User: The target is a Uma2 family endonuclease from a Nitrospirota bacterium.

Target sequence: MIISTACYIGKVFISPIDVLLDSHTVVQPDIIFISKNNLSIITEKNIQGNPNLTIEILSPGTIQKDRIVKMKTYAKHGIKHLWLIDPENQTLESFELDRKKTCRLVSGIAGEEEFKPSLFPNLTIPLKKLWG

Starting antibody Fv: VH: QVQLQESGPGLVKPSETLSLTCTVSGGSLSNYLWSWIRQPPGKGLEWIGYIFKKGITSYNPSLKSRVTISVDTAKNQFSLNLNSVTAADTAVYYCARGGEPDPETPGVRGELEVWGQGTPVTVSS VL: DIVMTQSPLSLPVTPGEPASMSCRSSQSVVDFDGDNQLDWYLQKPGQSPQLLIYLASNRASGVSDRFSGSGSGTNFTLKISRVEAEDVGVYYCMQSWYDPNTFGPGTKVDIK

All structures and outcomes here are computed predictions, untested by experiment.

Numbering each chain sequentially, with H: for heavy, L: for light and no prefix for the target, what does H:Y50M do?

Expert: It is predicted to weaken binding. The tyrosine in CDR-H2 grazes K36 and L39, while methionine reaches only L39. H:K53 also loses its hydrogen bond to the S40 backbone, so the ring may help position its neighbours. The starting design remains the current lead.

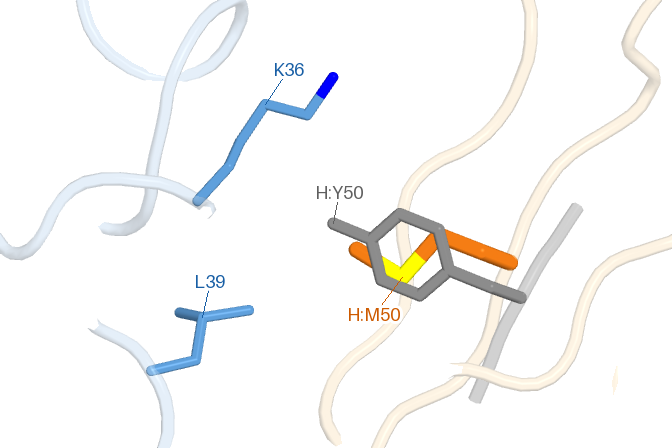
H:Y50M beside K36 and L39, with the old side chain in gray, the new one in orange and target residues in blue. These views use one predicted model apiece and draw its polar contacts as dashes; the discussion ignores those that don't recur across predictions.

User: What about H:I56T+L:Y98Q?

Expert: This pair is predicted to weaken binding greatly and is dropped. In the current lead, H:I56 in CDR-H2 rests against K11, L39 and I42, and L:Y98 in CDR-L3 against I9. The mutant cannot be placed reliably on the target. Smaller polar side chains probably cover these largely hydrophobic surfaces poorly, but neither mutation can be blamed alone.

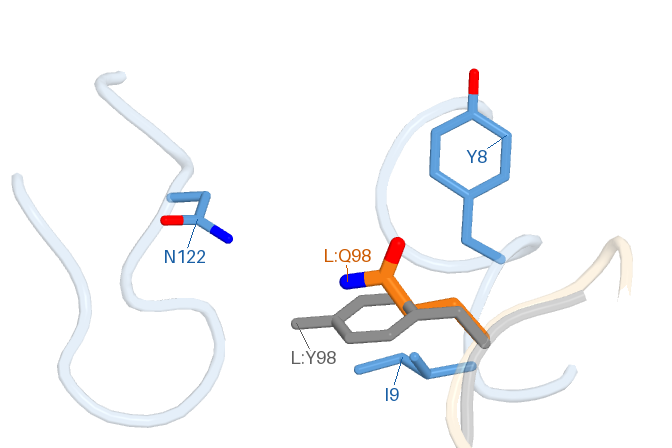
L:Y98Q with target residues Y8, I9 and N122.

User: How does H:K53R+H:T57W fare?

Expert: It is predicted to strengthen binding and becomes the current lead. The contacts of these CDR-H2 residues do not explain why. H:K53 hydrogen-bonds to the backbone of S40 and I42, whereas arginine only brushes I42. H:W57 keeps the backbone hydrogen bond that threonine makes to K11, and H:V108 loses its packing against L39.

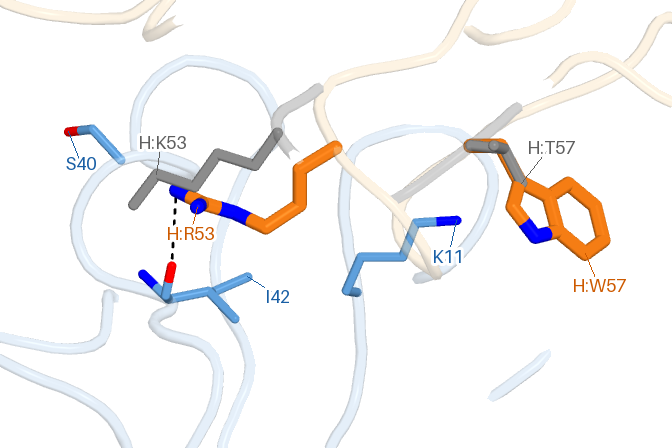
H:K53R+H:T57W with target residues K11, S40 and I42.

User: And H:G110L?

Expert: This mutation is predicted to strengthen binding, so it joins the current lead. Glycine at this CDR-H3 position has no stable contact with the target, while leucine lies against K36 and N37. Nearby, H:V108 regains L39, L:W97 meets N37, and L:N101 hydrogen-bonds to K36. Leucine likely fills a gap and helps both chains settle around this target loop.

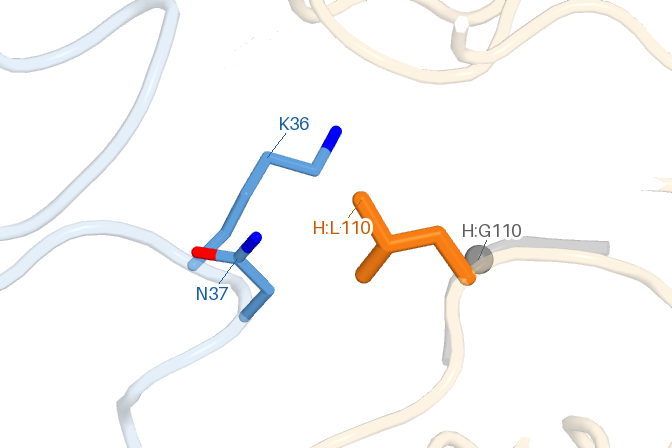
H:G110L with target residues K36 and N37.

User: What happens with H:Y50L+H:L110F?

Expert: Binding is predicted to weaken sharply, and the current lead stands. The light touch of H:Y50 on K36 and L39 and the fit of H:L110 against K36 and N37 give way to a complex too uncertain to interpret. Phenylalanine may be too bulky, or the tyrosine may be missed, as H:Y50M suggests.

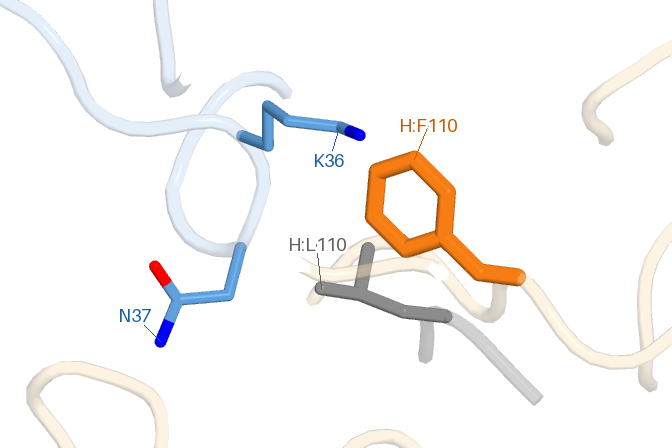
H:L110F with target residues K36 and N37.

User: What is the effect of L:N101Y?

Expert: Predicted binding is about unchanged, so the current lead keeps asparagine. This CDR-L3 residue hydrogen-bonds to K36, which tyrosine only skims. That bond therefore seems dispensable.

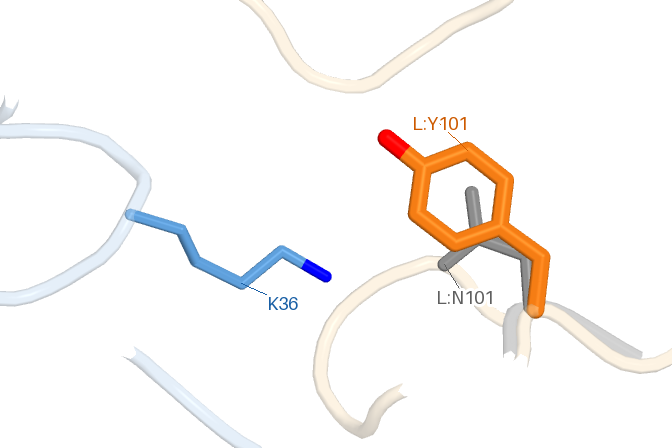
L:N101Y with target residue K36.

User: How about L:F32Q+L:Y98R?

Expert: The mutant is predicted to weaken binding and is set aside. L:F32 in CDR-L1 nestles among I9, F33, S35 and L119. Glutamine retains only L119, adding a hydrogen bond to its backbone. Arginine at L:98 lies against Y8 instead of I9. L:W97 also loses packing with K36 and N37, though L:D99 gains some with K36. Uncovering the hydrophobic patch around I9 is a plausible cost, and both mutations contribute to that exposure.

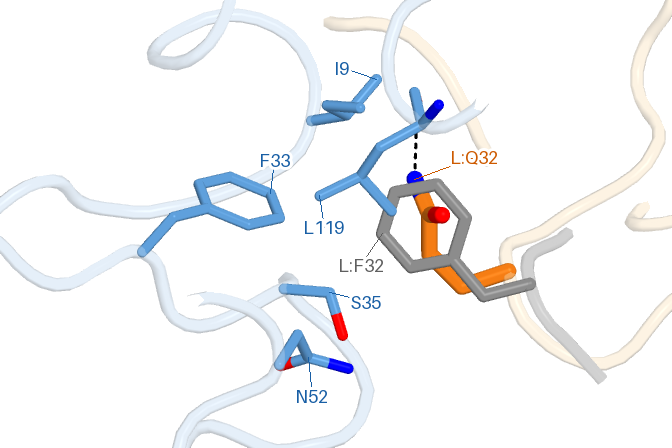
L:F32Q with target residues I9, F33, S35, N52 and L119.

User: What does H:W57T+H:L110S do?

Expert: It is predicted to weaken binding, leaving the current lead in place. Either residue at H:57 makes the backbone hydrogen bond to K11. Serine at H:110, however, scarcely reaches K36, where leucine covers K36 and N37. L:W97 loses its backbone bond to K36 and its contact with N37. New contacts from H:R53 to S40 and H:I56 to K11 apparently do not compensate. Given H:G110L, losing leucine is the likelier cause, though this pair does not isolate it.

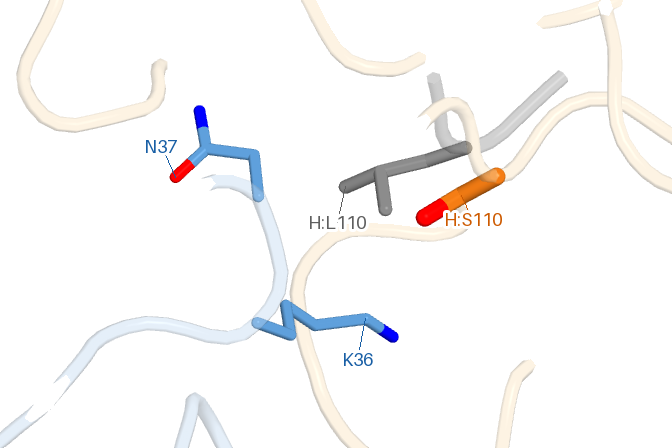
H:L110S with target residues K36 and N37.

User: And H:G107N+H:V108P+L:S96P+L:D99G?

Expert: Together they are predicted to weaken binding severely, and none is kept. Where H:G107 only grazes N37 and S40, asparagine sits against N37 and N38 and hydrogen-bonds to N37, L39 and S40. But proline at H:108, lacking an amide hydrogen, loses valine's backbone bond with N37, and keeps only L39 from its packing against N37, L39 and S40.

In CDR-L3, L:P96 preserves the backbone bond to K36. L:G99 preserves the one with Y8 but gives up the packing there and the salt bridge to K36. H:L110 also loses N37, and L:N101 its bond to K36. These losses presumably outweigh the new bonds.

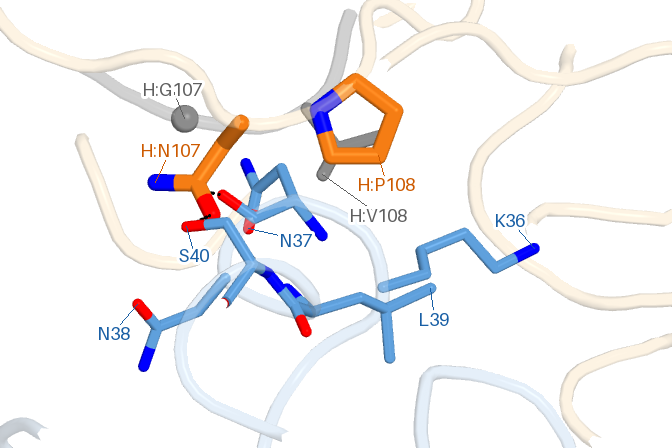
H:G107N+H:V108P with target residues K36 through S40.

User: What comes of H:P106K+H:G107R+L:D35N+L:N101Y?

Expert: This combination is predicted to strengthen binding, and all of it carries into the current lead. H:P106 has no lasting contact, whereas lysine hydrogen-bonds to S40 through its own backbone. H:R107 replaces glycine's faint contacts with packing against N37 and a hydrogen bond to N38. L:35 in CDR-L1 has no stable contact before or after, L:Y101 again gives up the bond to K36, and L:Q27 loses its bond to N122. The CDR-H3 changes are the most plausible source of the gain, but neither is tested alone.

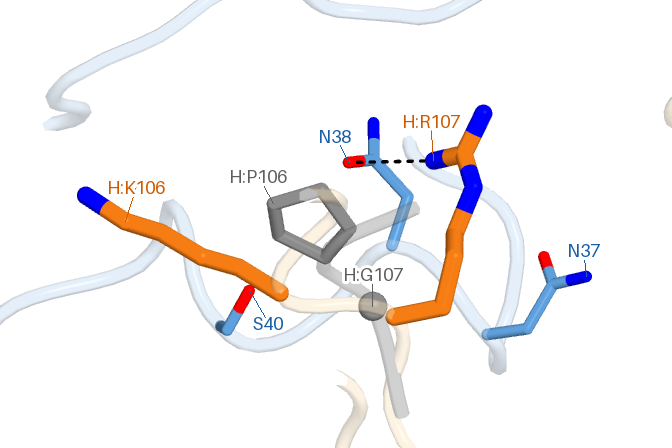
H:P106K+H:G107R with target residues N37, N38 and S40.

User: How does H:R53L+H:I56Y+H:W57Y+H:R107V compare?

Expert: It is predicted to weaken binding by a wide margin and is discarded. In the current lead, H:R53 lies along T43 and E44, contacts that leucine loses. Tyrosine at H:56 keeps K11 and L39 but trades I42 for packing and a hydrogen bond at G10. H:Y57 loses the backbone bond to K11, and H:V107 merely brushes N37, with no bond to N38. CDR-H2 may shift to accommodate the larger residue at H:56, while valine cannot replace arginine's polar reach.

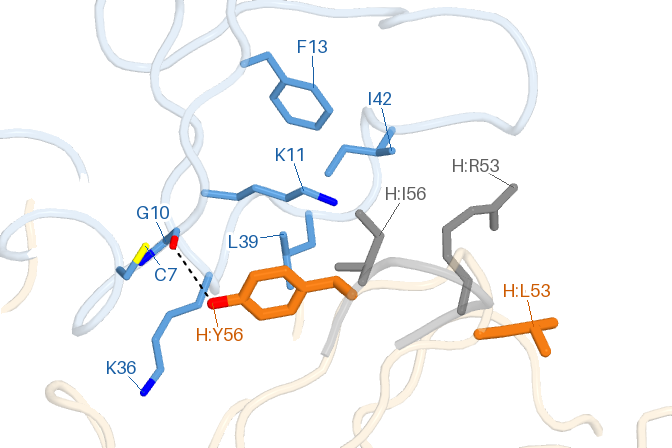
H:R53L+H:I56Y with target residues including G10, K11, L39 and I42.

User: What about H:L33M?

Expert: Binding is predicted to stay much the same, and the current lead is retained. Leucine in CDR-H1 lightly touches L39, while methionine settles against K36. H:R53 loses contact with T43, so the changes may offset each other.

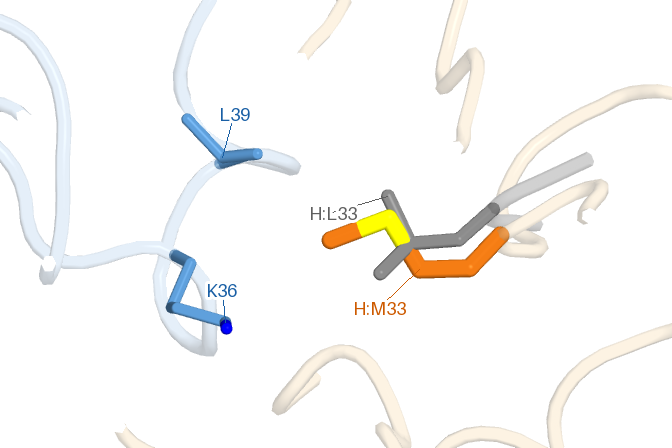
H:L33M with target residues K36 and L39.

User: And H:L33I+H:I56V?

Expert: This mutant is predicted to make little difference to binding and is not adopted. H:I33 loses leucine's faint contact with L39. H:V56 holds L39 and I42 but no longer reaches K11, and H:L110 loses N37. A smaller branched hydrophobic residue appears sufficient at H:56.

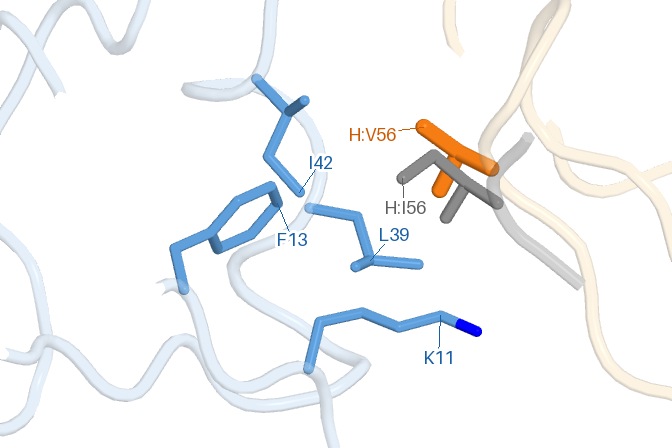
H:I56V with target residues K11, F13, L39 and I42.

User: What does H:Y50E+H:R53K+L:D31P+L:D33N do?

Expert: It is predicted to weaken binding greatly, so the current lead holds. H:E50 turns a slight touch on K36 into a salt bridge, and H:K53 exchanges packing against T43 and E44 for a bond to the I42 backbone. In CDR-L1, L:P31 loses the hydrogen bond to N37, and L:N33 loses a glancing contact with it. L:Y98 gains Y8 and L:Y101 engages K36, but H:V108 loses L39, H:L110 loses N37, and L:S96 loses its bond to K36. A looser hold around N37 may outweigh the new salt bridge, although the individual effects cannot be separated.

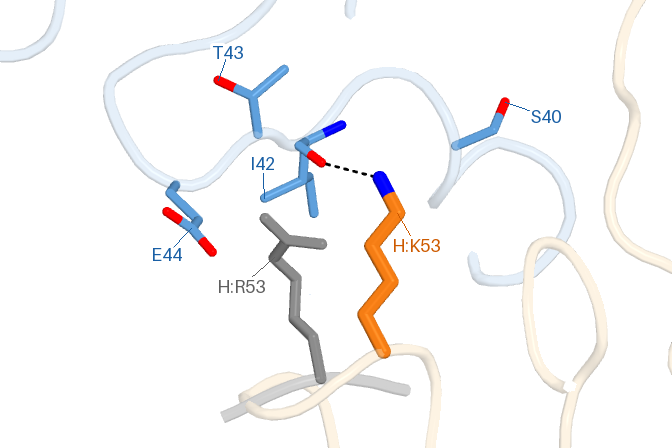
H:R53K with target residues S40, I42, T43 and E44.

User: Which design comes out best, and what does this target want from a binder?

Expert: The best carries H:K53R+H:T57W+H:P106K+H:G107R+H:G110L+L:D35N+L:N101Y. It is predicted to bind far more strongly than the start, with a confidently modelled interface.

Final sequence: VH: QVQLQESGPGLVKPSETLSLTCTVSGGSLSNYLWSWIRQPPGKGLEWIGYIFRKGIWSYNPSLKSRVTISVDTAKNQFSLNLNSVTAADTAVYYCARGGEPDPETKRVRLELEVWGQGTPVTVSS VL: DIVMTQSPLSLPVTPGEPASMSCRSSQSVVDFDGNNQLDWYLQKPGQSPQLLIYLASNRASGVSDRFSGSGSGTNFTLKISRVEAEDVGVYYCMQSWYDPYTFGPGTKVDIK

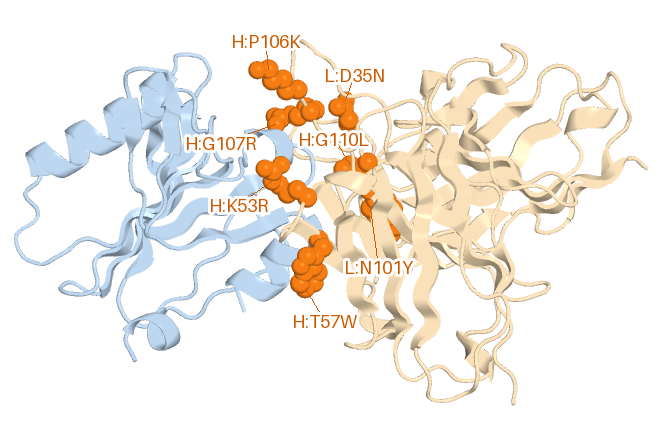
The whole final complex, with the target in pale blue, the binder in pale orange and side chains that differ from the start as orange spheres.

The predictions favor a close fit around the target stretch from K36 to S40. Leucine at H:110, against K36 and N37, is the only gain isolated by a single mutation. Around it, H:V108 and H:K106 offer backbone hydrogen bonds, H:R107 reaches N38, and L:D31 bonds to N37. K36 is held by the backbones of L:S96 and L:W97 and the acidic side chain of L:D99.

They also favor hydrophobic cover on either side: aromatic L:F32, L:W97 and L:Y98 around I9, H:F52 against L39 and S40, and isoleucine or valine at H:56 against L39 and I42. H:R53 and H:W57 are favored as a pair, while H:33 and L:101 tolerate the substitutions tried.

The predictions argue for keeping tyrosine at H:50. With less certainty, because the mutations come in groups, they argue against polar replacements on the hydrophobic patches, serine or phenylalanine at H:110, and proline at H:108 or L:31. A new hydrogen bond or salt bridge is not expected to help if the surrounding fit is lost.